# Mutating a nanobody against a Rieske protein

The target is a Rieske (2Fe-2S) protein from Actinomycetota.

Target sequence: MTWHDAGAVSQLESEGRVVTRVAGREIGVVRGPDGELHGIRNRCPHHGGPLCFGTVRERLVGNPGRYEPSGRLVLHCPWHGWEFDLASGVCVDEPTMRAAVYAVRIEDGRVFVDA

Starting nanobody, numbered sequentially along the chain: QVQLQESGGGLVQPGGSLRLSCAASGDTSSIYIMGWYRQAPGHQRELVAVKTLFDFTNYTESVKGRFTISRDNARKMVYLQMNSLKPEDTAVYYCNAKDLRRYRAGNRAEKYWGQGTQVTVSS

The two are predicted to dock like this:
């Protein structure tokens, strides 16, 4: 079993994220606007920034004046603003950069990551 | 498996109200997130409201203050109270449930959808 306790669901729901050290790595669990949970390493592959403290938002599609929601959630690294697909960890504008992603589950009021 | 069935849609005048209901059946004990999405012709399906088993609730900006999501866990129901309806709210509304105790490859929770209920706001 590779599941590790990453913190309380109550903290995650109130703060939108929990970050903890798991198996020698700093891993965050980040909540999207739809309530879905995403496990992602707290290390931006660009220069090591604290990725999990970045902003979650939905990318828009279309043209100026006619933008629409895309359904695609991204996490913006707070250091240099690179965008990472929240589900895959792939950098939007540089697909060779990828943040590690992890499976997440909830049990008995606790959040677990598979690391 | 979880099955979801919406009801309560219909035709209403601008400024009116509707209450959508969604009944969940099957193996519902593992459902963490329930919510409502909507899709208008020519548009992508969008989140309207979501409520977790605990305290997280969220709404898309255009419905804040007008719509209220609620859950009755004993009856396995989720509701969407829609007040001050506008023509822009016209869409098919879908109930959604997500199971976050089981994960699939690619970090995806199991998701379940209803068949949808039409809401039409027109004079």
């Amino acid at each position: 079993m590779t599941w590790h306790d990453a913190g309380a669901v109550s903290q995650l729901e109130s703060e939108g994220r929990v970050v903890t050290r798991v198996a020698g790595r700093e891993i965050g669990v980040v909540r999207g606007p739809d309530g879905e949970l995403h496990g992602i390493r707290n290390r931006c592959p660009h220069h090591g920034g604290p990725l999990c403290f970045g902003t979650v938002r939905e990318r828009l599609v279309g043209n100026p004046g006619r933008y629409e929601p895309s359904g695609r959630l991204v996490l913006h690294c707070p250091w240099h603003g690179w965008e990472f697909d929240l589900a895959s960890g792939v950098c939007v504008d540089e697909p060779t950069m990828r943040a590690a992603v992890y499976a997440v589950r909830i049990e008995d009021g606790r959040v677990f990551v598979d690391a | 498996q979880v099955q979801l069935q919406e009801s309560g849609g219909g035709l209403v005048q601008p400024g009116g109200s509707l209450r959508l209901s969604c009944a969940a059946s099957g193996d519902t004990s593992s459902i963490y997130i329930m919510g409502w999405y909507r899709q208008a012709p020519g548009h992508q399906r969008e989140l309207v409201a979501v409520k977790t088993l605990f305290d997280f609730t969220n709404y898309t900006e255009s419905v804040k203050g007008r719509f209220t999501i609620s859950r009755d866990n004993a009856r396995k129901m989720v509701y969407l109270q829609m007040n001050s309806l506008k023509p822009e709210d016209t869409a098919v509304y879908y109930c959604n449930a997500k199971d976050l105790r089981r994960y699939r490859a690619g970090n995806r929770a199991e998701k379940y959808w209803g068949q949808g209920t039409q809401v039409t706001v027109s004079s």

All structures and effects on binding are computed estimates, and none has been tested by experiment.

## F56V, R101Y and G106F

Q: What happens when F56V in CDR2 is combined with R101Y and G106F in CDR3?

A: Predicted binding is sharply reduced. In the starting design, our reference, Phe56 lies against target Glu13, Arg31 and Gly35, with a backbone hydrogen bond to Glu13. The binder's Arg101 and Gly106 only graze target Ile106 and Ala87, respectively. The mutant cannot be placed reliably on the target. Losing the ring at 56 is a plausible cause, though three residues change together.

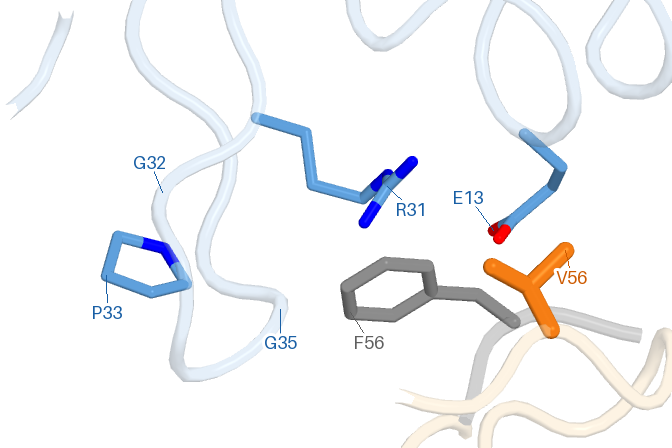
F56V near target Glu13, Arg31 and Gly35, with the old side chain gray, the new one orange and target residues blue. In every panel, a dashed line is a polar contact in that particular model; the text goes by what most predictions agree on, which may be fewer bonds.

## F56A

Q: What does F56A do on its own?

A: This mutant scores far below the reference. Alanine replaces the ring that meets target Glu13, Arg31 and Gly35 with a stub, and no dependable binding mode remains. Since alanine keeps the same backbone groups, the loss probably comes from missing side-chain packing.

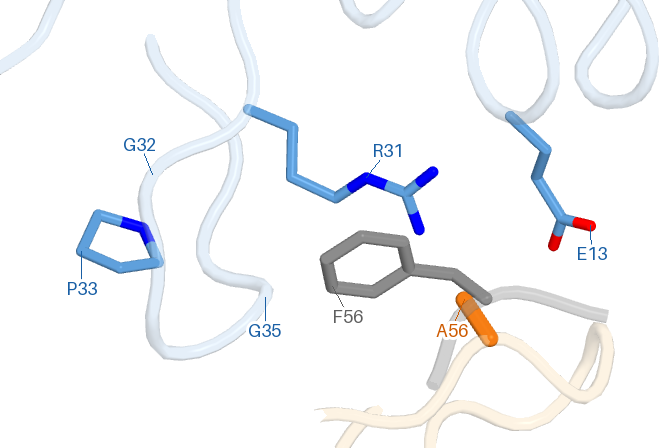
F56A beside target Glu13, Arg31 and Gly35.

## L100F

Q: How does the complex respond to L100F, an aromatic substitution in CDR3?

A: The predicted effect is strongly negative. The binder's Leu100 rests against target Leu37, whereas the phenylalanine mutant has no trustworthy placement. Both residues are hydrophobic, so that property alone appears insufficient here. The rigid ring may fit poorly, but there are no new contacts to confirm this.

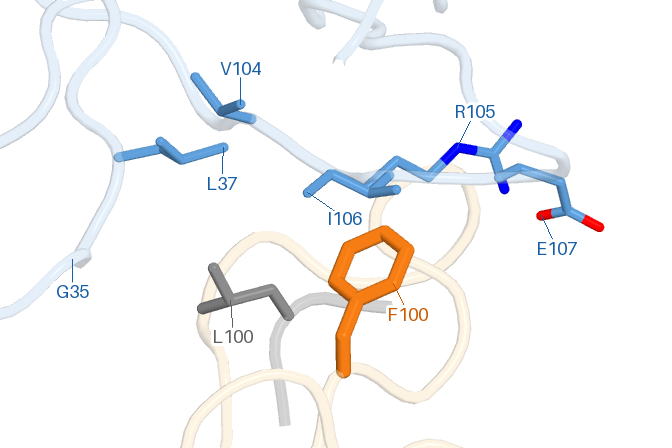
L100F overlaid on the reference pose, near target Leu37, Val104 and Ile106.

## F56L, R101L and Y103L

Q: What follows from introducing leucines through F56L, R101L and Y103L?

A: The mutations are predicted to destabilize the complex greatly. The binder gives up the Phe56 ring beside target Arg31, the Tyr103 ring on target Val104, and Arg101's faint contact with target Ile106. Its position becomes uncertain. Leucine may be a poor substitute for a flat aromatic face, although the individual effects cannot be separated.

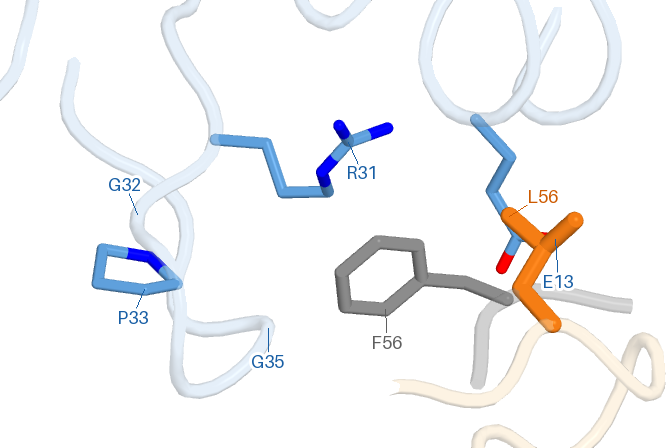
F56L superimposed on the reference pose, with target Glu13, Arg31 and Gly35.

## F56W, A105P and R108G

Q: Where does F56W, together with A105P and R108G in CDR3, leave the design?

A: Predicted binding is improved, and this mutant becomes the reference. Trp56 keeps the backbone hydrogen bond to target Glu13 and spreads over target Arg31, Pro33 and Gly35. Pro105 settles against target Tyr102 and Ala103, where alanine has no lasting contact. Gly108 brushes target Glu36, replacing an arginine with no steady partner, and the binder's Gly106 gains a backbone-to-backbone hydrogen bond with target Ala87.

The broader ring may suit the exposed turn at target Pro33, while proline may help shape CDR3. The gain belongs to the three mutations jointly.

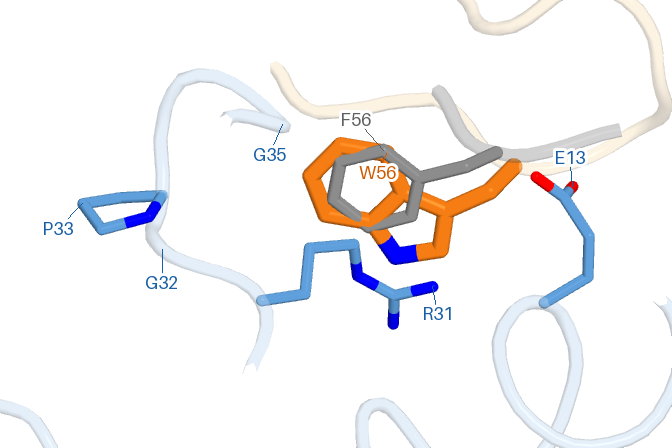
F56W with target Glu13, Arg31, Pro33 and Gly35.

## I33E, R101N and K111R

Q: What comes of pairing I33E in CDR1 with R101N and K111R in CDR3?

A: The combination scores far below the reference. There, Ile33 sits against target Gly35, Arg101 skims target Arg105 and Ile106, and Lys111 forms a salt bridge with target Glu36. The mutant yields no convincing complex. A glutamate at binder position 33 could be repelled by target Asp34 and Glu36, but that explanation is not tested alone.

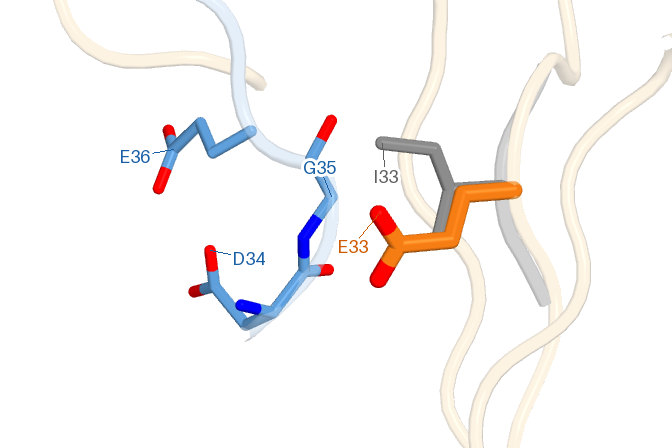
I33E laid over the reference pose, beside target Asp34, Gly35 and Glu36.

## G106I

Q: How does adding a branched side chain through G106I affect the prediction?

A: Predicted binding is essentially unchanged, and the reference keeps glycine. The backbone hydrogen bond between binder Gly106 and target Ala87 gives way to a glancing contact. That bond therefore seems dispensable, or its loss is offset in a way the contacts do not show.

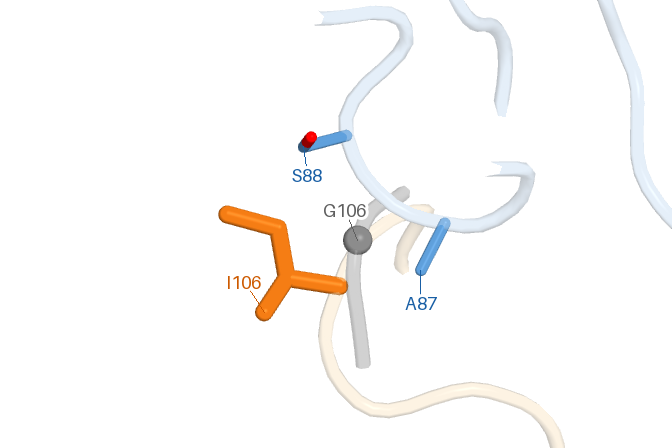
G106I next to target Ala87 and Ser88.

## F54M, L100K and Y103D

Q: What should we expect from F54M in CDR2, with L100K and Y103D in CDR3?

A: There is a large drop in predicted binding. In the reference, Phe54 covers target Val9 and Glu13, Leu100 meets target Leu37 and Ile106, and Tyr103 lies on target Leu37, Ala103 and Val104. The mutant has no well-defined pose. Burying charges on this hydrophobic patch would cost them their surrounding water, which may explain the result, though methionine could also contribute.

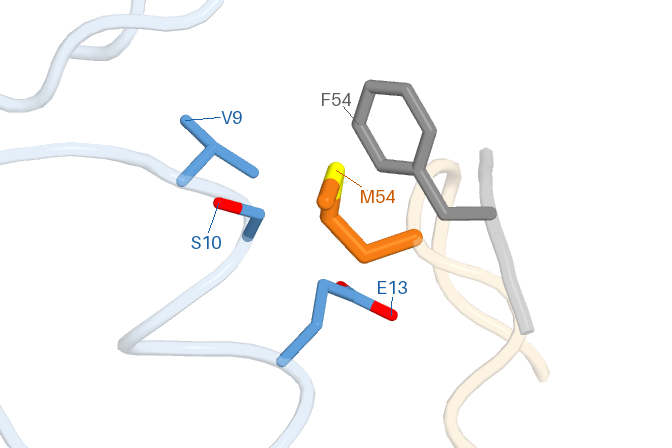
F54M placed on the reference pose, with target Val9, Ser10 and Glu13.

## K98I, G106S and K111T

Q: How do the CDR3 mutations K98I, G106S and K111T fare together?

A: Their predicted effect is heavily negative. In the reference, Lys98 lightly contacts target Asp34, Gly106 bonds to the backbone of target Ala87, and Lys111 pairs with target Glu36. The mutant's contacts cannot be assigned with confidence. Removing both lysines plausibly spoils the charge match with this acidic stretch.

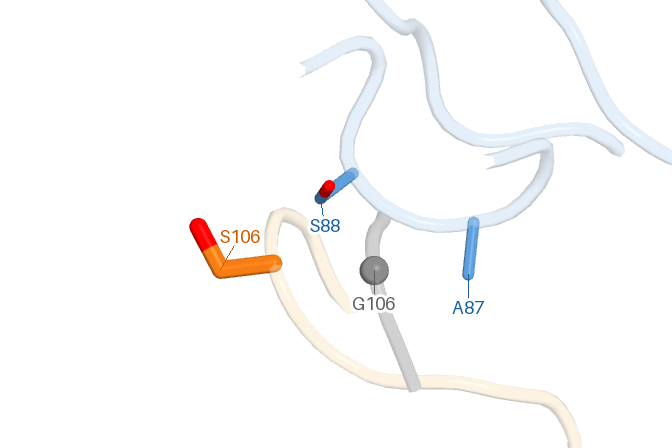
G106S overlaid on the reference pose, near target Ala87 and Ser88.

## L100W, P105Y and K111N

Q: What is the result of L100W, P105Y and K111N?

A: The mutant scores below the reference. Trp100 lies against target Glu36 and Leu37, whereas leucine meets target Leu37 and Ile106. Tyr105 loses proline's packing on target Tyr102 and Ala103, and Asn111 loses the salt bridge to target Glu36. Elsewhere, binder Tyr32 gains contact with target Val9, while Gly106 lets go of target Ala87. The new packing apparently cannot repay these losses.

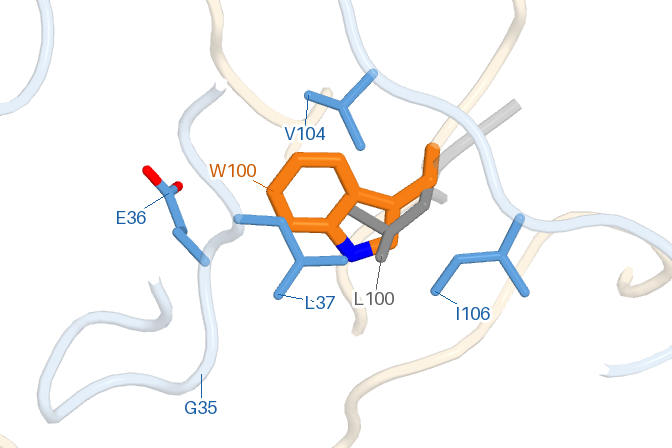
L100W among target Glu36, Leu37, Val104 and Ile106.

## W56H, A109K and K111R

Q: Suppose W56H accompanies A109K and K111R in CDR3. What happens?

A: Predicted binding falls steeply. The reference has Trp56 across target Arg31, Pro33 and Gly35, and holds target Glu36 through Ala109's backbone hydrogen bond and Lys111's salt bridge. No reliable arrangement emerges for the mutant. Histidine's smaller, more polar ring may cover too little surface. However, both mutants containing K111R fare badly, so arginine cannot be assumed to stand in for lysine.

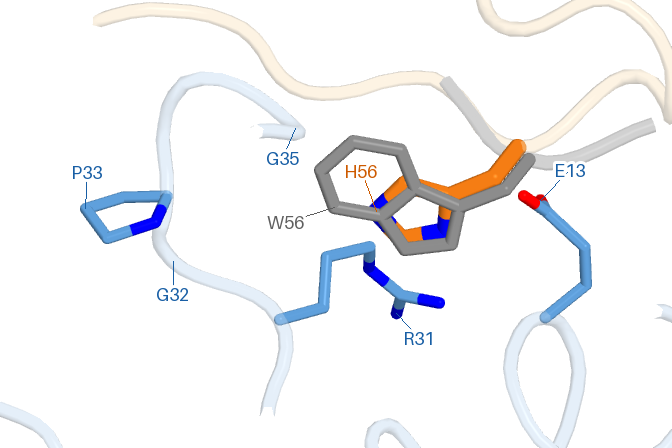
W56H beside target Glu13, Arg31, Pro33 and Gly35.

## Y103F

Q: What does removing a hydroxyl group through Y103F do?

A: It is predicted to stabilize the complex, and the mutant is the new reference. Tyr103 contacts target Leu37, Ala103 and Val104. Phe103 instead rests on target Glu36, Leu37 and Val104, and adds a backbone-to-backbone hydrogen bond with that valine. As the only mutation, Y103F earns the credit. The less polar ring probably settles in a way that lets CDR3 pair with the target strand.

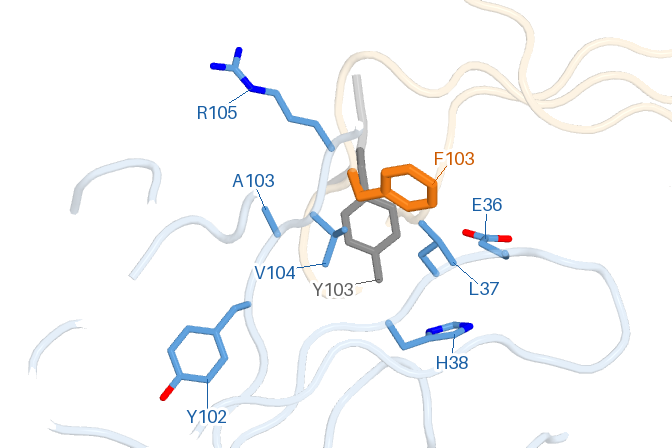
Y103F with target Glu36, Leu37, Ala103 and Val104.

## Y32W, T52Y and A109N

Q: What about one mutation in each CDR: Y32W, T52Y and A109N?

A: This set scores far below the reference. Before mutation, Tyr32 and Thr52 both hydrogen-bond to target Glu13, Tyr32 also leans on target Ile106, and Ala109 makes a backbone hydrogen bond to target Glu36. Afterward, the binder's placement is unresolved. Larger residues at 32 and 52 may disrupt the bonding geometry around the target's Glu13, although A109N is not ruled out.

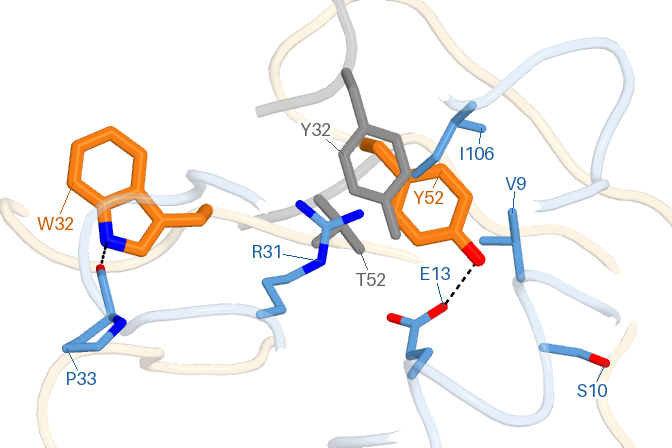
T52Y and Y32W near target Val9, Glu13, Arg31 and Ile106.

## R102V

Q: How does the design respond when R102V removes a charge from CDR3?

A: The predicted effect is about neutral, so arginine stays. Binder Arg102 only skims target Val104 and Arg105. Valine grazes those residues plus target Trp3 and Ala103. Neither side chain is firmly engaged at this stage, which may explain the similar outcomes.

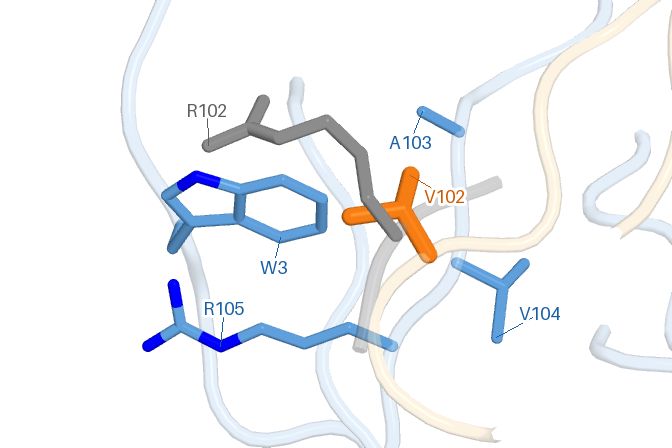
R102V near target Trp3, Ala103, Val104 and Arg105.

## F54L, D55L and L100G

Q: What do F54L and D55L in CDR2 do alongside L100G?

A: Predicted binding is greatly improved, and all three mutations enter the reference. Leu54 preserves the packing on target Val9 and Glu13, and Leu55 retains the backbone hydrogen bond to that glutamate. Gly100 gives up leucine's packing on target Ile106 but keeps their backbone pairing. The new contacts come from unmutated Arg102, which now lies against target Trp3 and Ala103 and forms a salt bridge with target Asp114.

Glycine may let CDR3 adjust, and removing Asp55 may ease repulsion from target Glu13. Neither effect is isolated.

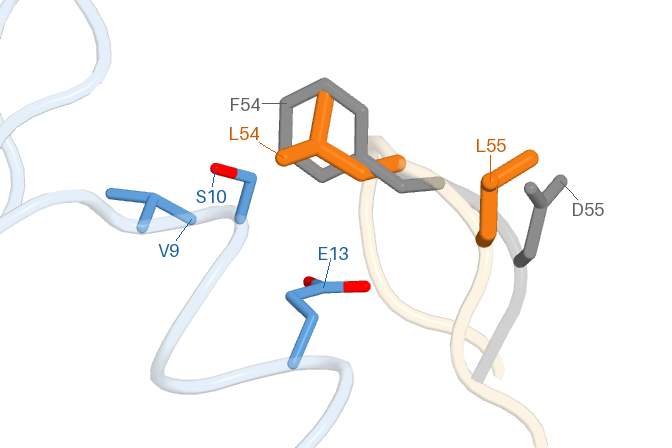
F54L and D55L beside target Val9, Ser10 and Glu13.

## F103W

Q: What is the effect of enlarging the ring through F103W?

A: Predicted binding is reduced, and phenylalanine is retained. Trp103 keeps the packing on target Glu36, Leu37 and Val104 and the backbone bond to that valine. It even adds a hydrogen bond to target Glu36 and contact with target Ile106, while binder Arg102 loses its packing on target Ala103. The contacts do not clearly explain the decline.

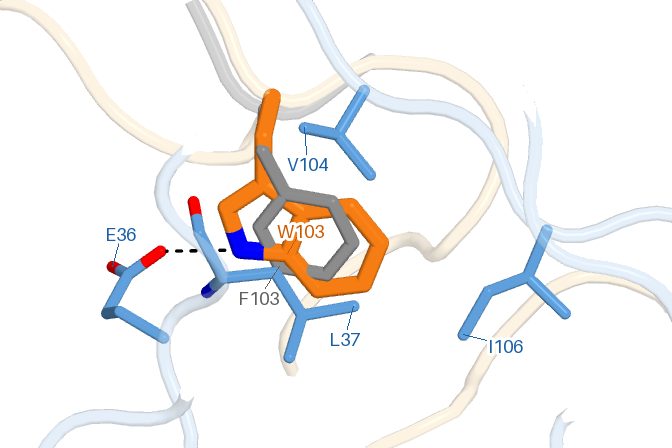
F103W among target Glu36, Leu37, Val104 and Ile106.

## L54F, G100S and F103L

Q: How does a mutant with L54F, G100S and F103L compare?

A: It is predicted to destabilize the complex severely. Phe54 meets target Val9 and Glu13 just as leucine does. Ser100, however, loses the backbone bond to target Ile106. Leu103 merely brushes target Ala103, giving up the ring's packing and the backbone bond to target Val104.

Elsewhere, Tyr32 trades target Val9 for Leu37, Ala109 replaces Lys98 in packing against target Glu36, and Arg102 comes away from target Trp3. Loosened pairing between CDR3 and the target strand is a likely cause, and the mutations are not kept.

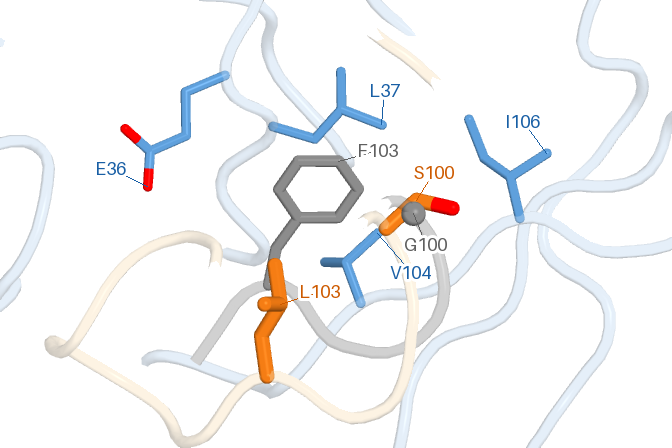
F103L and G100S with target Glu36, Leu37, Val104 and Ile106.

## The resulting design and what the target favors

The best design carries F54L, D55L, F56W, L100G, Y103F, A105P and R108G. It scores far above the starting nanobody, and its interface is predicted with confidence.

Final sequence: QVQLQESGGGLVQPGGSLRLSCAASGDTSSIYIMGWYRQAPGHQRELVAVKTLLLWTNYTESVKGRFTISRDNARKMVYLQMNSLKPEDTAVYYCNAKDGRRFRPGNGAEKYWGQGTQVTVSS

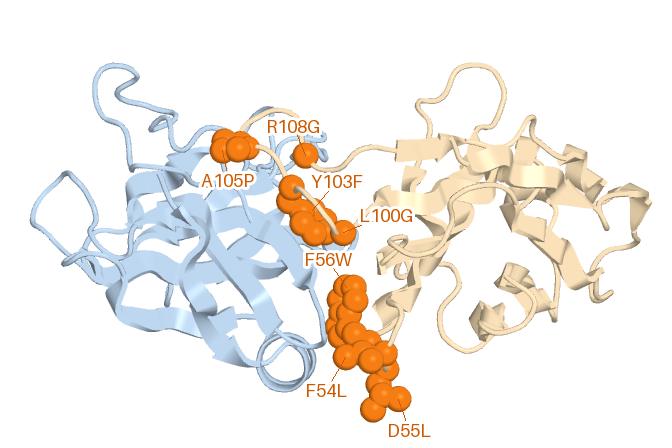
The whole final complex, with the target pale blue, the binder pale orange and side chains that differ from the start as orange spheres.

In CDR1 and CDR2, the predictions favor a large aromatic residue at 56, with tryptophan spanning target Arg31, Pro33 and Gly35. They also favor keeping Tyr32 and Thr52 as hydrogen-bond partners for target Glu13, with leucines at 54 and 55 as part of the best combination.

In CDR3, they favor backbone pairing with target Val104 and Ile106, supplied by Phe103 and Gly100. Phenylalanine is preferred to both tyrosine and tryptophan at 103. Pro105 adds nonpolar packing, while the positive Arg102 and Lys111 meet target Asp114 and Glu36, respectively.

The predictions argue directly against alanine at binder position 56 and phenylalanine at 100. With less certainty, because these mutations come in groups, they discourage other small replacements at 56, charges at 100 and 103, an acid at 33, extra bulk at 32 and 52, and replacing Lys111.